A phenylalanine on a glycine-rich loop marked the binding site on the target, an HTH LytTR-type domain-containing protein from Oenococcus oeni. The binder was an antibody Fv.

Target sequence: MKISFLSNNRLSENEVIVQVTAHDYSDNVNQLIAYIEEYKHFDQIISINVGNAIKFINQDSLVAIEVYGDELRFFSEKTAYTTRGRLYKTLEKLDRRFVQIARGTVININYLQSLEAGFSGNMTAIMKNDRKINVSRRYLINLKERLGL

Starting design: VH: EVQLLESGGGVVQPGGSLRLSCAASGFTFSIHTMNWVRQAPGRGLEWVSAIDVKDGPTYYADSVKGRFTISRDNSKNTLYLQMNSLRAEDTAVYYCAKLFSLVLQPGKIKPSTYWGQGTLVTVSS VL: DIVMTQSPLSLPVTPGEPASISCRSSQSVDLTNVFILLDWYLQKPGQSPQLLIYLGSKRASGVPDRFSGSGSGTDFTLKISRVEAEDVGVYYCMQLLQYPYTFGQGTRLEIK

Co-folded model of the target and the binder:
Amino acid sequence: MKISFLSNNRLSENEVIVQVTAHDYSDNVNQLIAYIEEYKHFDQIISINVGNAIKFINQDSLVAIEVYGDELRFFSEKTAYTTRGRLYKTLEKLDRRFVQIARGTVININYLQSLEAGFSGNMTAIMKNDRKINVSRRYLINLKERLGL
Amino acid sequence: EVQLLESGGGVVQPGGSLRLSCAASGFTFSIHTMNWVRQAPGRGLEWVSAIDVKDGPTYYADSVKGRFTISRDNSKNTLYLQMNSLRAEDTAVYYCAKLFSLVLQPGKIKPSTYWGQGTLVTVSS
Amino acid sequence: DIVMTQSPLSLPVTPGEPASISCRSSQSVDLTNVFILLDWYLQKPGQSPQLLIYLGSKRASGVPDRFSGSGSGTDFTLKISRVEAEDVGVYYCMQLLQYPYTFGQGTRLEIK
């Protein structure tokens, strides 16, 4: 097993990426991934599959998750990660800081900066990375309850 | 700490033009919808125009549509209202306003609603 | 356009007595039964409007607890439990559900 470190200043200070690359997804690879996921210093880590590699992402660094076609995009403050998957399954892995605000959108409440009313009864979430995200009417109650309004 | 300071008001003849400015400070200007609201002397409040966050869409009351243009310069934290083809009924105090916004801070959410002092526009011959 | 109708338009009040102001909208300002997009403002003589109540019932920062807002759908009420001299001015309700944002006509509160 070869281990290397690569400094990447595009990552936030708490963000760590671990890439596991192997010929195929074996029982040994599965055990290694389980061990990495249980690492208590990064106990808020989630994993995503990218080809034959697995990337581990700290939930603290995630701003939002959006559906784009048959893909999910995971937005951090500085970068984005793309994988195939279903949003509802990903949301099950996330803690209470994440709230669904549209059919294809989940946000981290810790990165929510403001809620703005729109021109036709729309509500807009402004994220700390200056992303503007419309809050779907169906999911508006989730946001109200999470904010204690 | 939050300040909205209007300027550019004055006296103008019917058919004339004026450009109002609103200098904003004490908040992150670019991420908020900004509004102009006016009040004719001795009368109630009338919403005039809005511009969405960043450089988003613009919206106008029917009474000013086609004559007024709202704009913003996010690098200068400044909101503008270009008023053309002015009429006597446009005589009012014009307020720069940050209306509905809920801002999150640790442990609570609060309204972020502010009005400037207003600038008087008088349209008379 | 959503028409906002206030009553009364003139409200003389004896200091220490309660006051009540009604605001009625021509259609619901209740976004999907989740958010009530209605504000109450006070404009004191010679001043800009200042926010008293947001989301129909929540007091803005620094607003005394003698002010309360209630209602939903199309009918809203601002109450002042004990009117003080500093409460003199014109009170406006405003809907923020859709453009154009619209105000009530205003209620002028005066001390008798």

All structures and effects on binding were computed from a model of the complex, not measured. Antibody residues carry HC (heavy chain) or LC (light chain), unprefixed residues belong to the target, and numbering is sequential along each chain.

## Trial 1: Light-chain loops

As a result of LC p.Leu31Tyr/p.Val34Tyr/p.Tyr99Val, predicted affinity was neither gained nor lost. The new CDR-L1 tyrosines hydrogen-bonded to the backbones of Val135 and Ile141, and LC Val99 to that of Phe119. Despite these bonds, the starting sequence remained the working design.

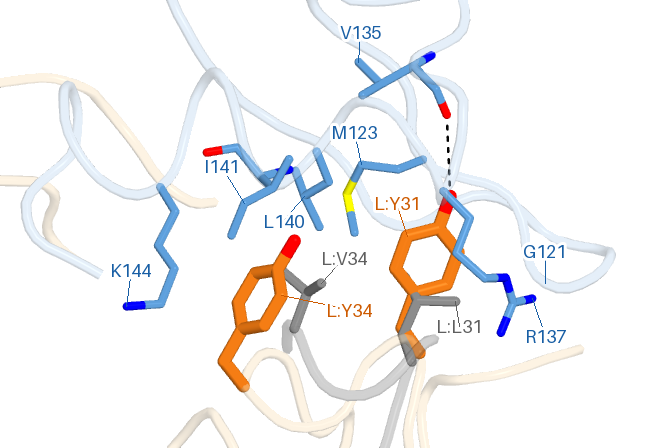
LC p.Leu31Tyr/p.Val34Tyr near Val135 and Ile141, with old side chains gray, new ones orange and target residues blue. Each close-up shows one of several predicted models, with close polar atoms joined by dashes; a bond that most other predictions lack is treated as absent in the text.

## Trial 2: HC 57 and 103

When introduced, HC p.Pro57Thr/p.Val103Lys had no appreciable effect on modelled binding and was set aside. HC 57 had no stable target contact, and HC 103 only grazed Gln113 and Ser114 with either side chain.

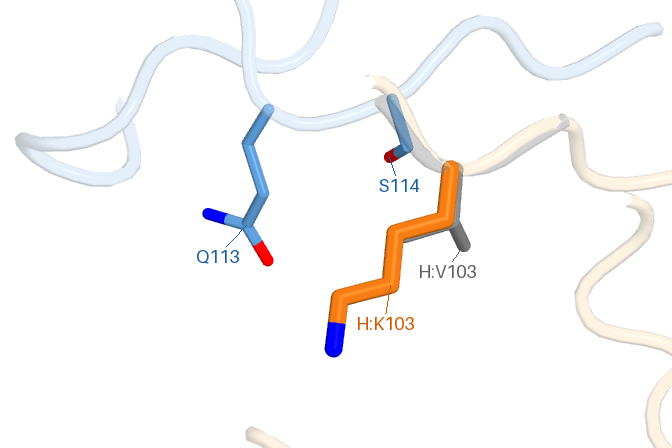
HC p.Val103Lys beside Gln113 and Ser114.

## Trial 3: CDR-H1, H3 and L1

Against the working design, HC p.His32Lys/p.Leu104Ile with LC p.Thr32Ala was predicted to bind better and was kept. HC Lys32 replaced a hydrogen bond to Glu116 with a salt bridge, HC Ile104 retained packing against Leu112 and Leu147, and LC Ala32 eased away from Arg137. Charge pairing may have helped, but no edit was tested alone.

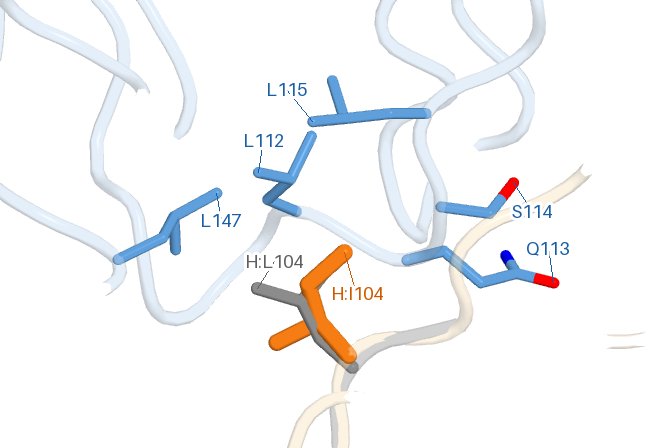
HC p.Leu104Ile among Leu112, Gln113 and Leu147.

## Trial 4: Polar side chains

With HC p.Asp52Asn/p.Ser101Ala and LC p.Leu37Lys, expected affinity stayed level, and the working design stood. HC 52 lost its salt bridge to Lys132 and HC 101 its hydrogen bond to Glu116. Possibly in compensation, HC Lys98 paired with Glu116 and LC Lys37 settled against Met123.

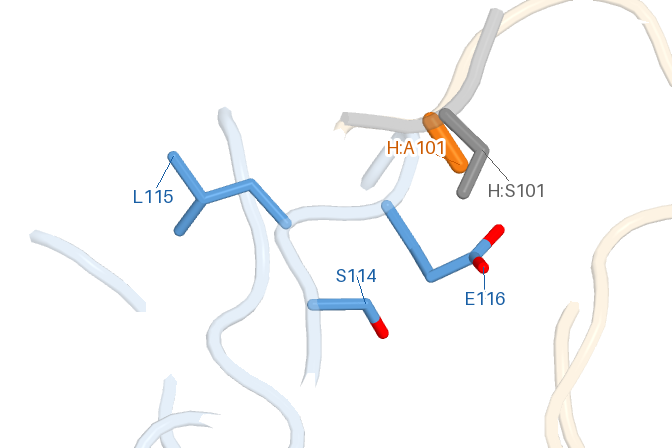
HC p.Ser101Ala beside Leu115 and Glu116.

## Trial 5: LC 32, 35 and 97

Introducing LC p.Ala32Ser/p.Phe35Ile/p.Leu97Ala made little difference to predicted binding, and the edits were dropped. LC Ser32 only brushed Arg137, while LC Ile35 held Met123 and Leu140 but gave up Lys144 and Leu149. LC Ala97 kept the bond to Gly121, which used only backbone atoms.

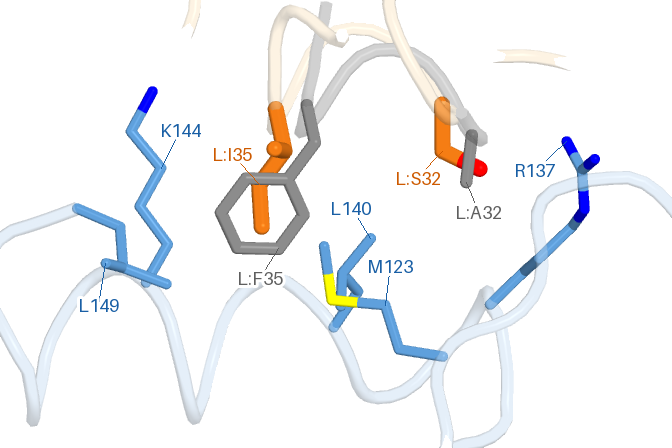
LC p.Ala32Ser/p.Phe35Ile near Met123, Arg137 and Leu140.

## Trial 6: Two leucines

HC p.Leu102Pro with LC p.Leu31His was computed to be far worse than the working design and was discarded. The complex could not be placed reliably, so any explanation rests on the old contacts. Proline lacks an amide hydrogen and may have broken the backbone pairing with Leu115, while polar histidine may have suited Met123 and Leu140 poorly.

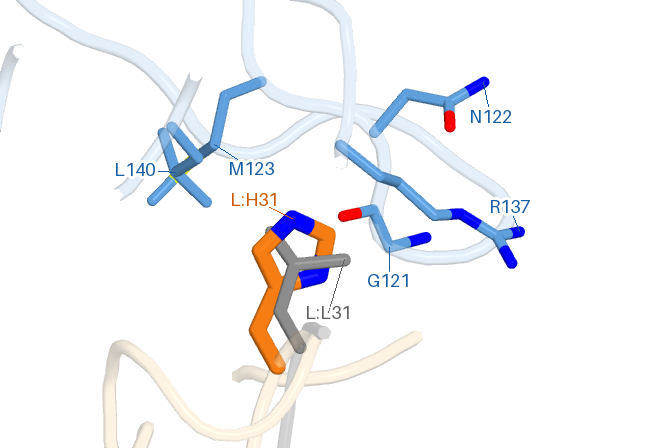
LC p.Leu31His near Gly121, Met123 and Leu140.

## Trial 7: CDR-H2, H3 and L3

As a result of HC p.Asp52Glu/p.Phe100Ile and LC p.Gln98Thr, predicted affinity fell, and the edits were rejected. HC Glu52 lost the Lys132 salt bridge, HC Ile100 lost the ring's packing against Glu116, Ala117 and Met123, and LC 98 remained peripheral. Since trial 4 had tolerated losing that bridge, the missing ring was the likelier cause.

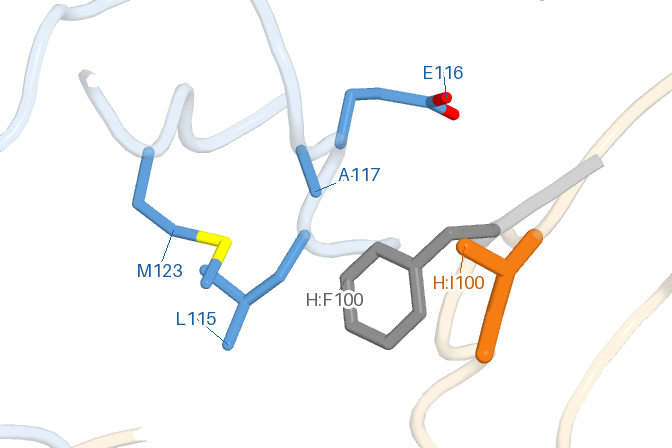
HC p.Phe100Ile facing Glu116, Ala117 and Met123.

## Trial 8: Near the target's C-terminus

When introduced together, HC p.Ile109Val and LC p.Val34Ala improved modelled binding and joined the working design. HC Val109 still lay against Leu147 and Leu149. LC Ala34 stopped packing against Lys144 but kept its backbone hydrogen bond to it, along with contacts to Leu140 and Ile141. The contacts did not explain the gain.

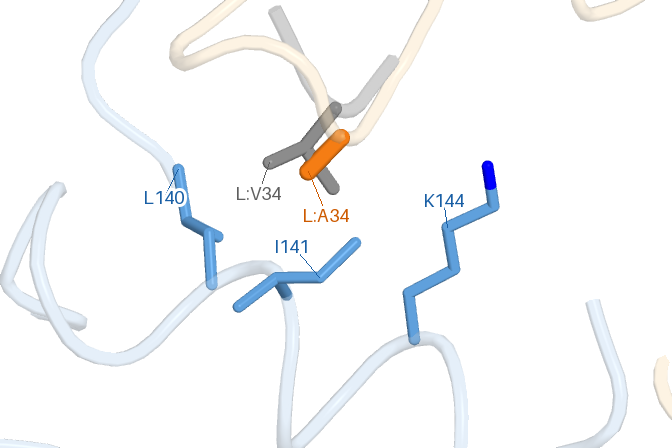
LC p.Val34Ala beside Leu140, Ile141 and Lys144.

## Trial 9: Hydrophobic to polar

Compared with the working design, HC p.Val53Asp/p.Phe100Ser/p.Leu102Gln was predicted to bind far worse and was not kept. HC Asp53 formed a salt bridge with Lys132, but the antibody shifted, HC Ser100 lost Ala117 and Met123, and HC Gln102 lost the backbone bond to Leu115. Polar side chains probably anchored CDR-H3 less well along this strand.

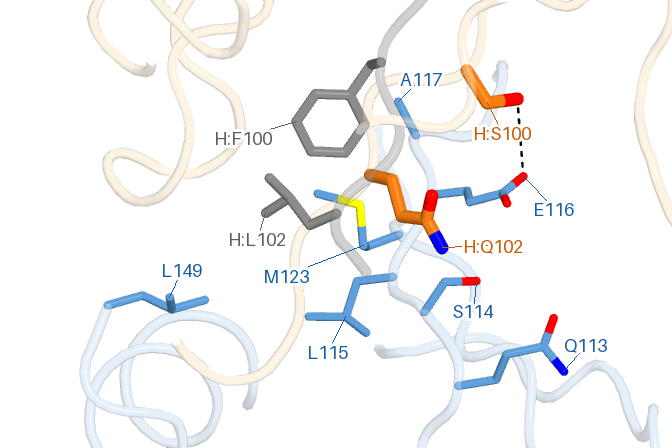
HC p.Phe100Ser/p.Leu102Gln near Leu115, Ala117 and Met123.

## Trial 10: Larger side chains

With HC p.Ser101Lys/p.Ile104Tyr and LC p.Ala32Gln, expected affinity dropped sharply, and the working design stood. HC Lys101 paired with Glu116 while HC Lys32 lost its bridge, and HC Asp52 came close to that like-charged glutamate. HC Tyr104 reached the target's Ile109, and LC Gln32 added Leu140. Crowding and repulsion may have outweighed these additions.

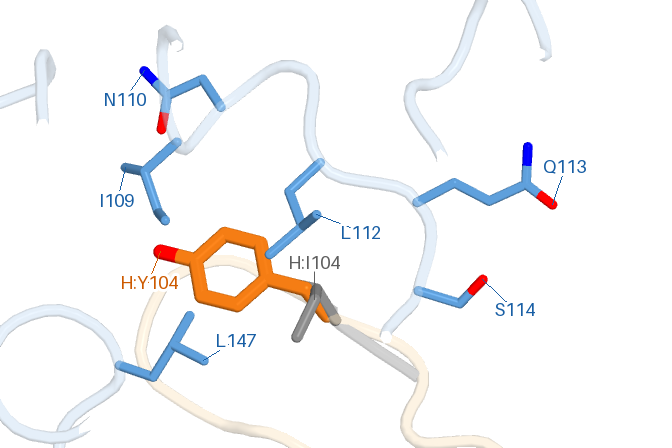
HC p.Ile104Tyr among the target's Ile109, Leu112 and Leu147.

## Trial 11: HC 31 and LC 99

Introducing HC p.Ile31Val with LC p.Tyr99Ile improved predicted binding, and both were carried forward. HC Val31 kept its contacts with Ile126 and Asp130. LC Ile99 gained a backbone hydrogen bond to Phe119, which now also rested against HC Thr33, Ala50 and Asp52. This enclosure may have helped, although similar contacts brought no net gain in trial 1.

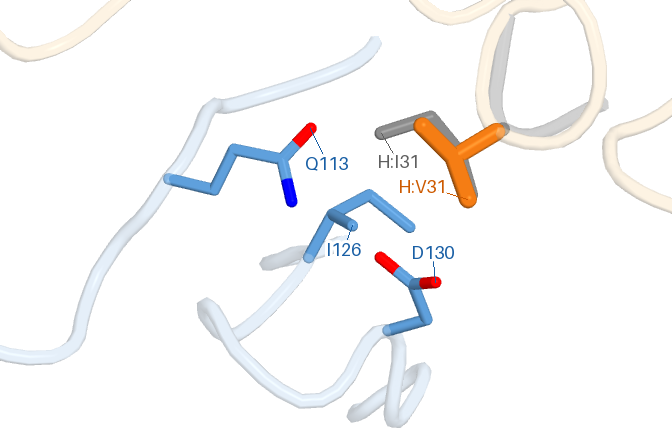
HC p.Ile31Val beside Ile126 and Asp130.

## Trial 12: HC 57 and LC 99

HC p.Pro57Thr with LC p.Ile99Tyr was computed as roughly equivalent to the working design and was not adopted. HC 57 again made no lasting contact, and HC Lys32 exchanged Ser114 and Glu116 for Gln113. The restored tyrosine kept the backbone bond to Phe119, suggesting that isoleucine itself was not essential.

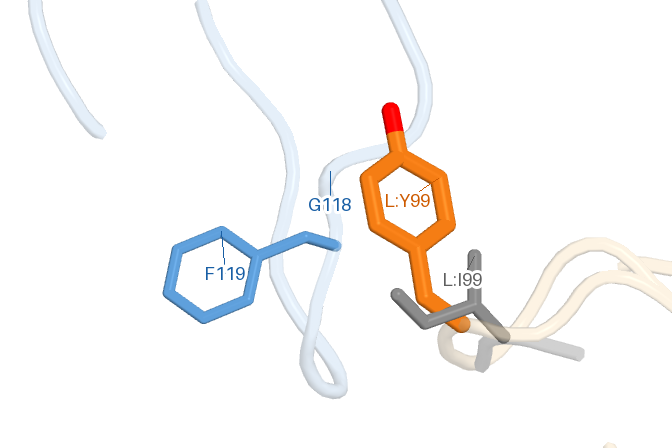
LC p.Ile99Tyr beside Gly118 and Phe119.

## Trial 13: Two tyrosines

As a result of HC p.Tyr59Trp and LC p.Tyr101Glu, modelled affinity declined, and both were rejected. HC Trp59 still touched Phe119, but LC Glu101 lost the tyrosine's packing there and its hydrogen bond to the Gly118 backbone. HC Thr33 and Ala50 also parted from Phe119. A carboxylate was probably a poor neighbour for that ring.

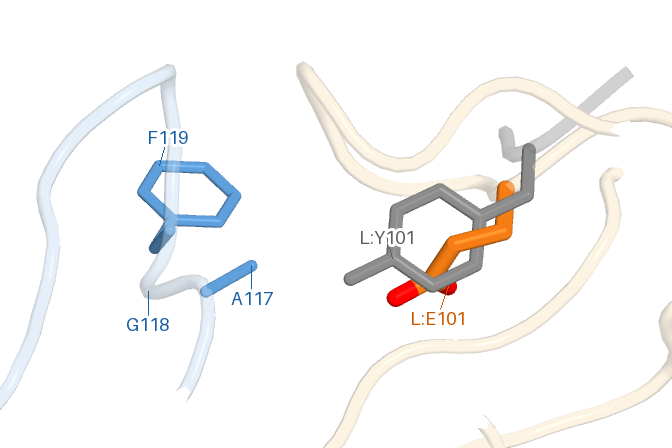
LC p.Tyr101Glu near Gly118 and Phe119.

## Trial 14: HC 55, 101 and 103

When introduced, HC p.Asp55Arg/p.Ser101Gly/p.Val103Lys left predicted binding about the same and was set aside. HC 55 and 103 made little or no contact. HC Gly101 and Lys32 lost their polar bonds to Glu116, but HC Lys98 formed a salt bridge with it, perhaps compensating.

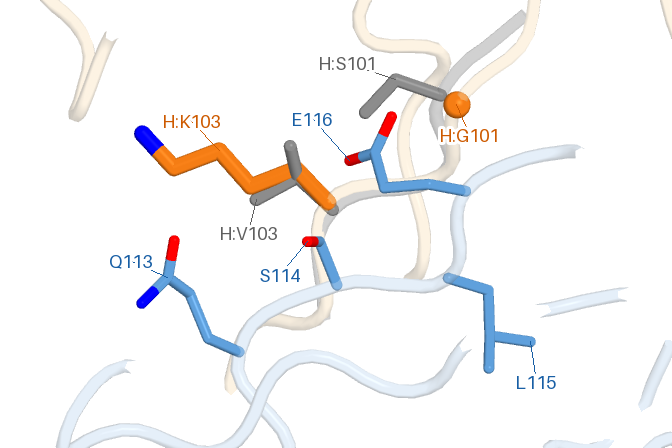
HC p.Ser101Gly/p.Val103Lys along Gln113 to Glu116.

## What the target wanted

The best design came from trial 11, combining HC p.Ile31Val/p.His32Lys/p.Leu104Ile/p.Ile109Val with LC p.Thr32Ala/p.Val34Ala/p.Tyr99Ile. It was predicted to bind far better than the start, with moderate confidence in its interface.

Final design: VH: EVQLLESGGGVVQPGGSLRLSCAASGFTFSVKTMNWVRQAPGRGLEWVSAIDVKDGPTYYADSVKGRFTISRDNSKNTLYLQMNSLRAEDTAVYYCAKLFSLVIQPGKVKPSTYWGQGTLVTVSS VL: DIVMTQSPLSLPVTPGEPASISCRSSQSVDLANAFILLDWYLQKPGQSPQLLIYLGSKRASGVPDRFSGSGSGTDFTLKISRVEAEDVGVYYCMQLLQIPYTFGQGTRLEIK

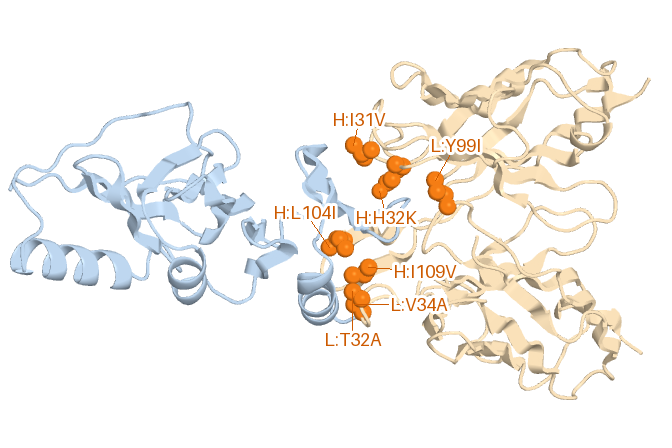
The final complex, with the target pale blue, the binder pale orange and changed side chains as orange spheres.

The predictions favored a CDR-H3 paired backbone to backbone with Gln113 and Leu115, carrying an aromatic ring at HC 100 and aliphatic side chains at HC 102 and 104. They also favored enclosing Phe119 with HC Tyr59, LC Tyr101 and a hydrophobic LC 99, and placing a lysine near Glu116, as at HC 32. Near Met123 and the Leu140 helix, leucine or tyrosine served at LC 31 and a hydrophobic residue at LC 35, while alanine sufficed at LC 32 and 34.

The predictions disfavored proline or glutamine at HC 102, ring loss at HC 100, bulky replacements at HC 101 and 104, histidine at LC 31 and glutamate at LC 101. Because edits always came in groups, each of these preferences remained an inference.